# Mutating an antibody against thioredoxin TrxC

Target, thioredoxin TrxC from Pseudomonadota: MSTSTLQLDCPHCHTTNRIPEARVNDGPRCGACKAPILSGAPLSLTQANFMPLARSLDKPLLVDFWAPWCAPCRSFAPTYSQVAQQRNDVVFAKVDTEAESFLGQQFGIRSIPTLALFKRGQELARISGALPASELGRWIDTASNS

Starting antibody Fv, with VH and VL each numbered sequentially: VH: QVQLQESGAEVMKPGASVKISCKATGYSFAYSIMEWVKQRPGHGLEWIGEIAIRLGSTYYNEKFKGKATFTADTSSNTAYMQLSSLTSEDSAVYYCARTYLSTTYWGQGTTLTVSS VL: DIELTQSPATLSVTPGDSVSLSCRASQSVLNNLHWYQQKSHESPRLLIKYASILASGIPSRFSGSGSGTDFTLSINSVETEDFGMYFCQQDRSRPLTFGGGTKLEIK

Folding the sequences together gives this model.
């Protein structure tokens, strides 16, 4: 019935891709650079695609809420990207709260950076402040509860 | 200018339920969260939990699961907290609060007295 | 849950004195530690955010320091309007928690 599509910017080359919601779990690749859209680097999300993606994914969705003016956020970004390169069992995403202020307000983001883990559209856990890579990995594992 | 106006003081008997309201103005209520905080003399401040208004999703401090229930009405810009099965330990001042990027605005507080 | 322990419970001072209030967390909260003032019959008022950043409209005699587990609120010349309760609050992780408070009172 529904042929709803998501518009996602490739996290590797930044080309906008249109992906059917029904195929989001099929390992979609960028039409331009051929890289996986949902792995290897953090995906930038917007008000329009956040909840449709979060509800449609089989894997957990981890979101880094950040802003360009936030020095701790900028210092944390390389660590977040590094872990995103190493793990494909979680979809890594980020939300610029300056550009997407309603998303930050909607989720009650009180300080940045804040990490929030979602499964099937539901928030499972959050933590505010940066983490070293090893602690981030452990936090994801604990929050995912395997 | 953000303003949170809570409902008036309540006197209740043990075992009853009460619903405290918090009317918000001066910001985008639907695209926000509302927090609730309990303050008893001698026990300080306790965070009860929060509701994401548009999403309807809630998070409760474990201490208050089963005690507190959050709801909201976007047409009236009003958040609600229901407290059930009241005991004397529920006697306190209850605040609603809204925080965005480390700025917090508080309601004036609702005094609840539970007595036999 | 992250416990916050404030000390002392009460500080009795004369206007003009300088004071320091302590908040200690049971585990690291990085700089996710905020300070509030509450006067009798009033709602809490934010003083310091992120351990050290003065909130809008707060006099410069207030300052905050610390990170991780040990934090200090300093008042560099207490004025009569400063008497009341002070408490710290962390938002590193849920549930959010508050310290038990320090009462600042006139000697």
């Amino acid at each position: 019935m529904s042929t709803s599509t998501l518009q996602l910017d490739c996290p590797h080359c930044h080309t906008t891709n249109r992906i059917p919601e029904a195929r989001v779990n099929d390992g979609p690749r960028c039409g331009a650079c051929k890289a996986p859209i949902l792995s290897g680097a953090p995906l930038s999300l917007t008000q329009a695609n956040f909840m449709p993606l979060a509800r449609s994914l089989d894997k957990p969705l981890l979101v880094d809420f950040w802003a360009p003016w936030c020095a701790p956020c900028r210092s944390f970004a390389p660590t977040y990207s590094q872990v995103a390169q190493q793990r494909n069992d979680v979809v890594f995403a980020k939300v610029d709260t300056e550009a997407e202020s309603f998303l930050g307000q909607q989720f009650g983001i009180r300080s940045i950076p804040t990490l929030a883990l979602f499964k099937r559209g539901q928030e499972l856990a959050r933590i505010s402040g940066a983490l070293p890579a090893s602690e981030l990995g452990r936090w994801i594992d604990t929050a995912s509860n395997s | 200018q953000v303003q949170l106006q809570e409902s008036g003081a309540e006197v209740m008997k043990p075992g009853a339920s009460v619903k405290i309201s918090c009317k918000a103005t001066g910001y985008s209520f639907a695209y926000s969260i509302m927090e609730w905080v309990k303050q008893r003399p001698g026990h300080g401040l306790e965070w009860i939990g929060e509701i994401a208004i548009r999403l309807g999703s809630t998070y409760y401090n474990e201490k208050f699961k089963g005690k507190a229930t959050f709801t909201a009405d976007t047409s009236s810009n009003t958040a609600y907290m229901q407290l059930s099965s009241l005991t004397s330990e529920d006697s306190a001042v209850y605040y609603c609060a809204r925080t965005y990027l480390s700025t917090t605005y508080w309601g004036q507080g609702t005094t609840l007295t539970v007595s036999s | 849950d992250i416990e916050l322990t404030q000390s002392p419970a009460t500080l009795s001072v004369t206007p003009g004195d300088s004071v320091s209030l302590s908040c200690r967390a049971s585990q690291s909260v990085l700089n996710n530690l905020h300070w509030y003032q509450q006067k009798s019959h009033e709602s809490p008022r934010l003083l310091i955010k992120y351990a050290s950043i003065l909130a809008s409209g707060i006099p410069s005699r207030f300052s905050g320091s610390g990170s991780g587990t040990d934090f200090t609120l300093s008042i560099n010349s207490v004025e009569t309007e400063d008497f009341g309760m002070y408490f710290c609050q962390q938002d590193r992780s849920r549930p959010l928690t508050f310290g038990g408070g320090t009462k600042l009172e006139i000697k």

All structures and binding outcomes here are computational predictions, and none has been measured.

## 1. VH Y100->Q

Q: The starting design is the first template. What does Y100->Q in CDR-H3 do to it?

A: The modelled interaction gets weaker. VH Y100 rests against Q105 on a target helix, but the glutamine variant has no reliable pose, so its contacts are unknown. The broad tyrosine ring may supply a fit that a slim amide cannot. The template stays.

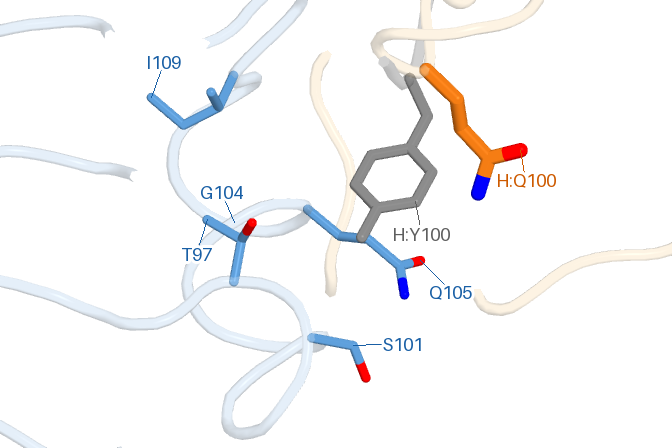
VH Y100->Q overlaid on the template's pose near target Q105 and I109, with the old side chain gray, the new one orange and target residues blue. Dashes in these pictures mark polar contacts in a single prediction; a bond that most other predictions lack is treated as absent in the text.

## 2. VL R94->Y

Q: What happens with R94->Y in CDR-L3?

A: This mutation is computed to be unfavorable and is dropped. VL R94 forms a salt bridge with target E123 and lies against target R126 despite their like charges. The variant cannot be placed with confidence. Tyrosine is neutral, so losing the charge pair is a plausible cause.

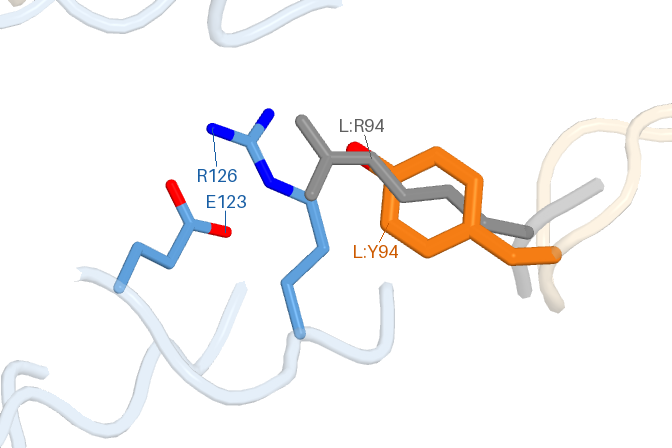
VL R94->Y overlaid on the template's pose beside target E123 and R126.

## 3. VL N32->Y

Q: How does N32->Y in CDR-L1 fare?

A: Predicted binding weakens, and the template is unchanged. VL N32 hydrogen-bonds to S111 in a target loop. With tyrosine the pose is uncertain, but a much longer side chain is unlikely to reproduce the geometry of that bond.

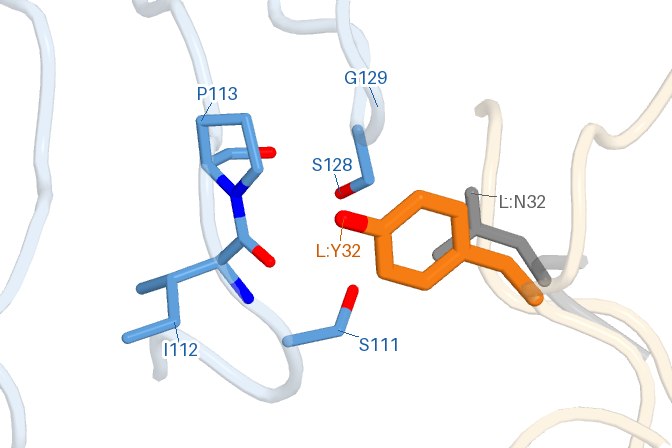
VL N32->Y overlaid on the template's pose near target S111, S128 and G129.

## 4. VH Y100->M

Q: What follows from Y100->M in CDR-H3?

A: The variant gives a weaker modelled interaction and is set aside. No dependable pose emerges to show what replaces the tyrosine's contact with target Q105. Flexible methionine lacks both the ring and the hydroxyl, which suggests that hydrophobicity alone is insufficient here.

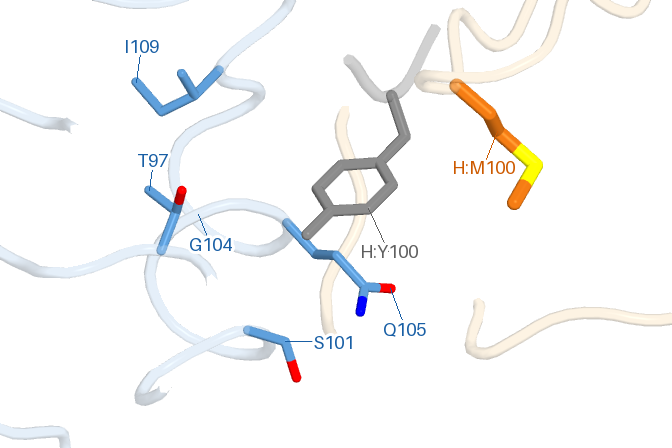
VH Y100->M overlaid on the template's pose near target G104, Q105 and I109.

## 5. VL L96->Y

Q: What is the effect of L96->Y in CDR-L3?

A: The modelled interaction gets much stronger, and this variant becomes the template. Leucine and tyrosine both lie against target R110, but an aromatic ring can attract arginine's positive charge, which may explain the gain. Elsewhere, VH S102 gains a hydrogen bond to the backbone of R110, while VH L55 loses contact with target M51.

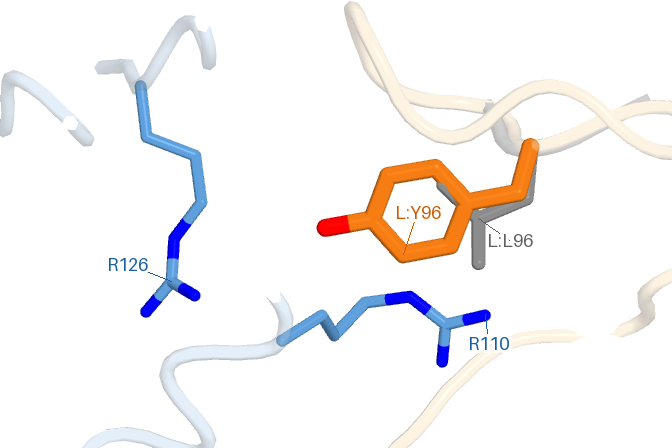
VL L96->Y with target R110 and R126.

## 6. VL R92->G

Q: How does the template respond to R92->G in CDR-L3?

A: The mutation is computed to be strongly unfavorable, so arginine stays. VL R92 lies along target I127 and hydrogen-bonds to the backbone of target S128 through both its backbone and its side chain. Glycine keeps only the backbone link, and VL N32 also loses its bond to target S111. The arginine side chain probably helps anchor the antibody on this strand.

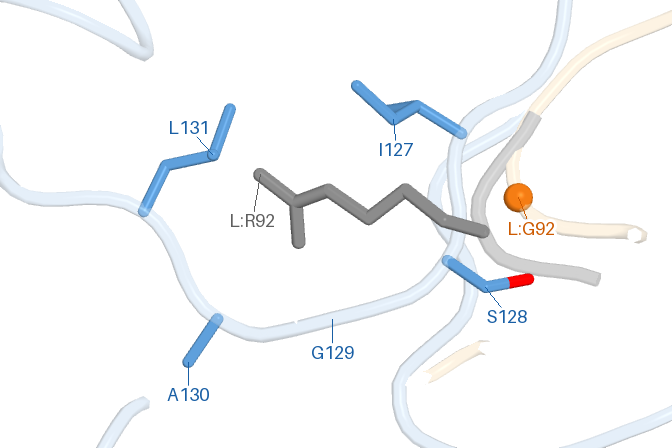
VL R92->G beside the target stretch from I127 to L131.

## 7. VL N32->G

Q: What does N32->G in CDR-L1 change?

A: It weakens the modelled interaction and is not kept. In the template, VL N32 bonds to target S111 and touches target S128, whereas glycine makes no lasting contact. VH L55 regains target M51, apparently without compensating. Together with the tyrosine variant, this suggests a site suited to a compact polar side chain.

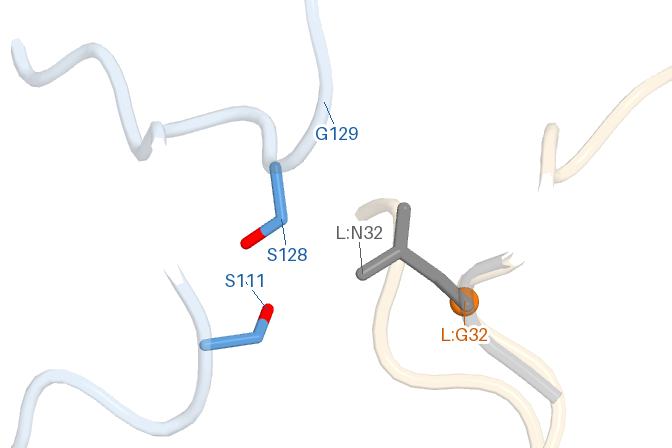
VL N32->G with target S111, S128 and G129.

## 8. VH R54->Y

Q: What comes of R54->Y in CDR-H2?

A: The mutation is computed to be favorable and joins the template. VH R54 only grazes Q106 on the target helix in the preceding template, while tyrosine settles against it. The closer fit may help, as may removing a positive charge that has no acidic partner among its contacts.

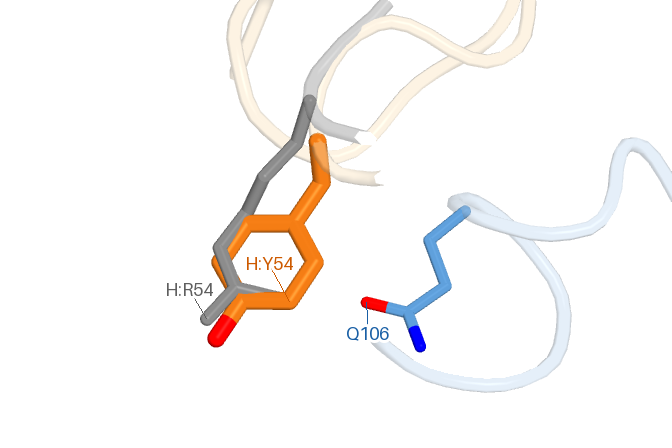
VH R54->Y beside target Q106.

## 9. VH I33->D

Q: How does I33->D in CDR-H1 turn out?

A: Predicted binding becomes far weaker, and isoleucine is retained. Both residues sit against target G108, which has no side chain to pair with a charge. Aspartate probably pays for shedding water there and gets little back. Across the interface, VL D91 also loses a backbone hydrogen bond with target S128.

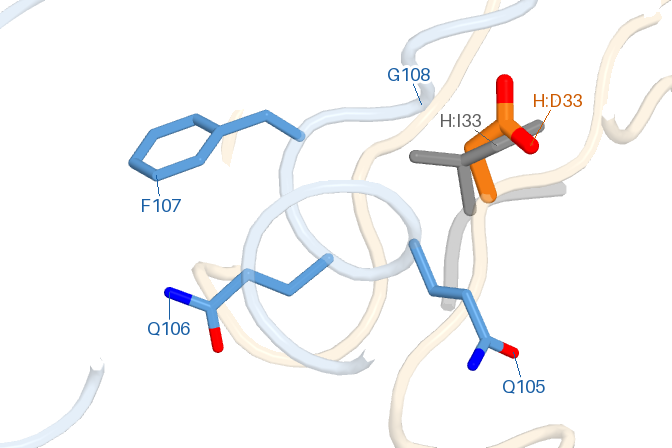
VH I33->D near target Q106, F107 and G108.

## 10. VH Y54->L

Q: What happens when Y54->L is made in CDR-H2?

A: The modelled interaction is essentially unchanged, and the template keeps tyrosine. Leucine only brushes target Q106, where the ring makes fuller contact. That contact therefore seems dispensable, and the earlier gain may owe more to removing arginine.

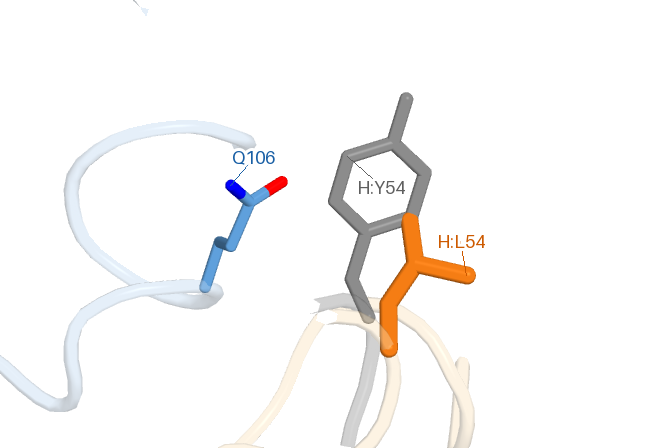
VH Y54->L beside target Q106.

## 11. VL R92->W

Q: What does R92->W in CDR-L3 do?

A: The modelled interaction gets much weaker, and the variant is discarded. Tryptophan keeps the backbone link to target S128 and spreads over target I127, S128, G129 and L131, but loses arginine's side-chain bond to the S128 backbone. VL N32 and VL Y50 gain hydrogen bonds to target S128 and S111, respectively.

Meanwhile, VH R98 loses its bond to target Q105, VH Y100 leaves target G104, and VH L101 loses its backbone bond to target I109. The bulky ring may shift the antibody at the expense of CDR-H3.

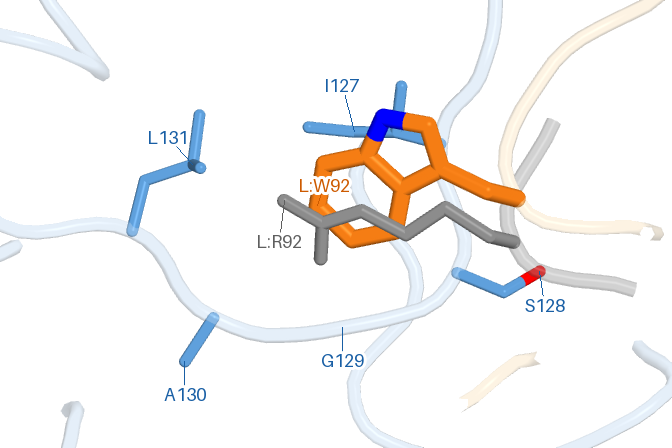
VL R92->W with target I127, S128, G129 and L131.

## 12. VH Y54->K

Q: How does Y54->K in CDR-H2 compare with the template?

A: It is computed to be unfavorable, so tyrosine remains. Lysine has only marginal contact with target Q106, although VH Y31 now touches that residue. Leucine is just as marginal at no predicted cost, so the likelier problem is the positive charge that lysine shares with the original arginine.

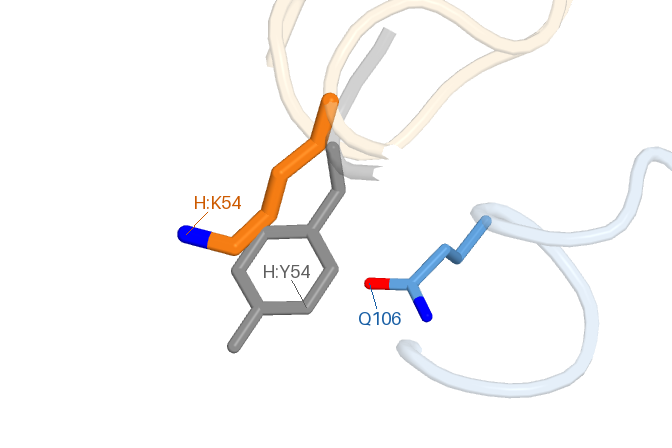
VH Y54->K beside target Q106.

## 13. VH S102->L

Q: What is the result of S102->L in CDR-H3?

A: The modelled interaction gets stronger, and the mutation is carried forward. Leucine preserves the backbone-to-backbone bond with target R110 but gives up the serine hydroxyl's bond to that backbone. VH Y100 gains a hydrogen bond to the backbone of target T97, while VH R98 loses its bond to target Q105 and VL D91 its salt bridge with R110. The loop may sit better overall, but these contacts do not clearly explain the gain.

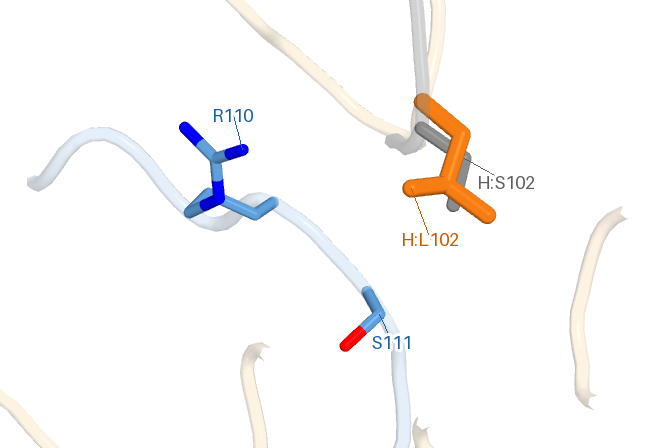
VH S102->L with target R110 and S111.

## 14. VL R94->D

Q: What follows from R94->D in CDR-L3?

A: The charge reversal is computed to be highly unfavorable and is dropped. The variant has no trustworthy pose. Aspartate cannot replace arginine's salt bridge with target E123 and may repel that glutamate. Any attraction to nearby target R126 appears insufficient.

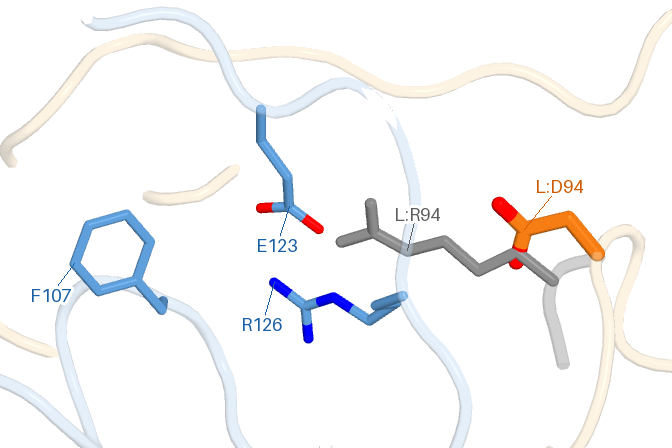
VL R94->D overlaid on the template's pose near target F107, E123 and R126.

## 15. VH Y100->W

Q: How does Y100->W in CDR-H3 fare?

A: A weaker interaction is predicted, and the template stands. VH Y100 now touches target G104, Q105 and I109 and bonds to the backbone of target T97. Tryptophan keeps those contacts and adds target S101, but merely rests against T97. VH R98 regains its bond to Q105 and VH L101 reaches target W69, while VH Y31 loses its backbone bond to target Q106.

All the replacements tried here lack tyrosine's hydroxyl-bearing ring, which may be what this site prefers.

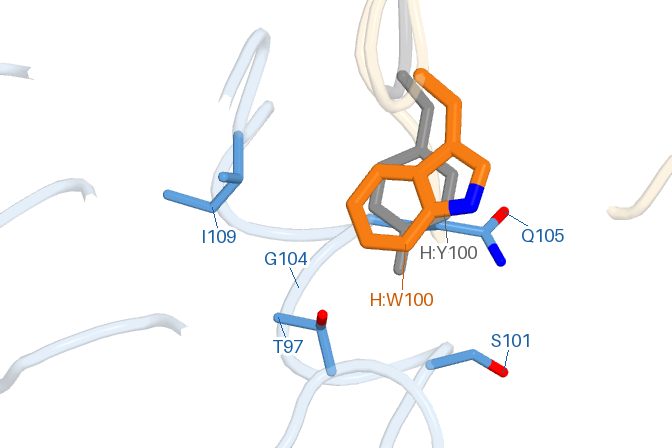
VH Y100->W among target T97, S101, G104, Q105 and I109.

## 16. VL R94->L

Q: What is the effect of R94->L in CDR-L3?

A: The modelled interaction weakens sharply, so arginine is kept. Again the variant's placement is unresolved. Leucine removes the like-charge pairing with target R126, but also the salt bridge to target E123. Aromatic, acidic and aliphatic replacements all fare worse, pointing to that bridge as the likely reason.

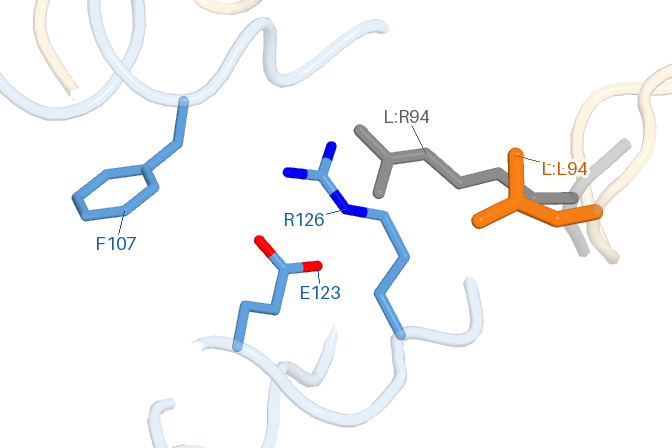
VL R94->L overlaid on the template's pose near target F107, E123 and R126.

## 17. VH L101->K

Q: What does L101->K in CDR-H3 change?

A: The mutation is computed to be unfavorable and is not adopted. Both residues form backbone bonds with target I109 and R110. Lysine adds a salt bridge to target E98 but loses leucine's contact with target I112. VH R98 regains its bond to target Q105, while VH Y100 loses its bond to target T97. The new charge pair seems not to repay the lost nonpolar contact and hydrogen bond.

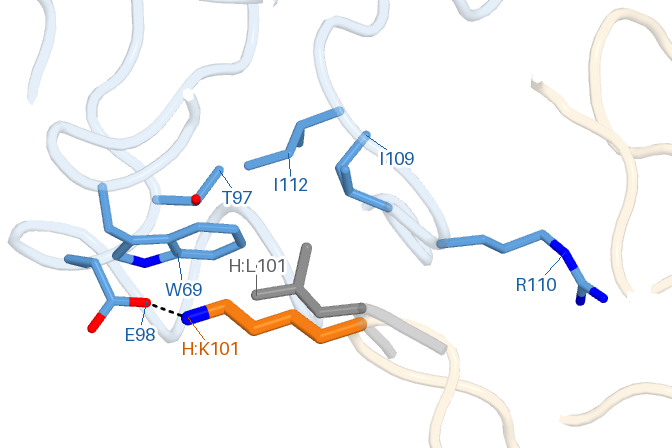
VH L101->K with target E98, I109, R110 and I112.

## The final design and what TrxC favors

The best design carries VL L96->Y, VH R54->Y and VH S102->L. Its interface is predicted with confidence, and its modelled interaction is much stronger than that of the starting design.

Final sequence: VH: QVQLQESGAEVMKPGASVKISCKATGYSFAYSIMEWVKQRPGHGLEWIGEIAIYLGSTYYNEKFKGKATFTADTSSNTAYMQLSSLTSEDSAVYYCARTYLLTTYWGQGTTLTVSS VL: DIELTQSPATLSVTPGDSVSLSCRASQSVLNNLHWYQQKSHESPRLLIKYASILASGIPSRFSGSGSGTDFTLSINSVETEDFGMYFCQQDRSRPYTFGGGTKLEIK

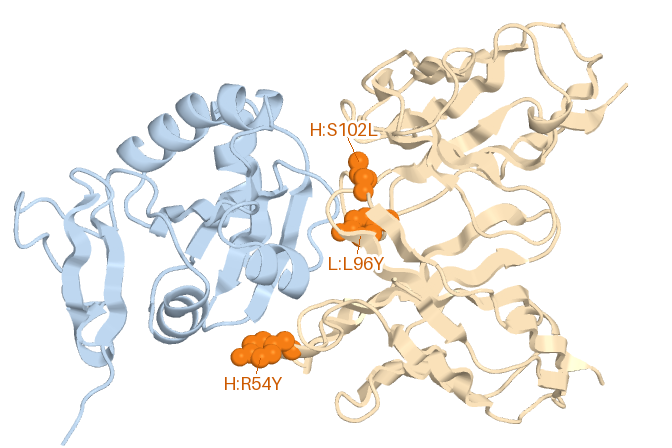
The final complex, with the target pale blue, the binder pale orange and side chains that differ from the start shown as orange spheres.

The predictions favor a binder built around the target loop containing R110. VH E35 supplies a salt bridge to that arginine, VH T99 a hydrogen bond and VL Y96 an aromatic neighbor, while VH L101 and L102 pair with the loop's backbone and fare better as leucines than as lysine and serine, respectively. Nearby, target S111 suits the compact amide of VL N32, and target G108 suits nonpolar VH I33.

Along the target strands, the models favor arginine at VL 92 for I127 and the S128 backbone, and at VL 94 for E123. Against the helix containing target Q105 and Q106, they favor tyrosine at VH 100 and an uncharged residue, tyrosine or leucine, at VH 54.

The predictions argue against an acid at VH 33, a positive charge at VH 54 or 101, replacing either CDR-L3 arginine, and glycine or tyrosine at VL 32. Extra bulk is no sure gain either: tryptophan at VL 92 or VH 100 touches more of the target yet weakens the modelled interaction.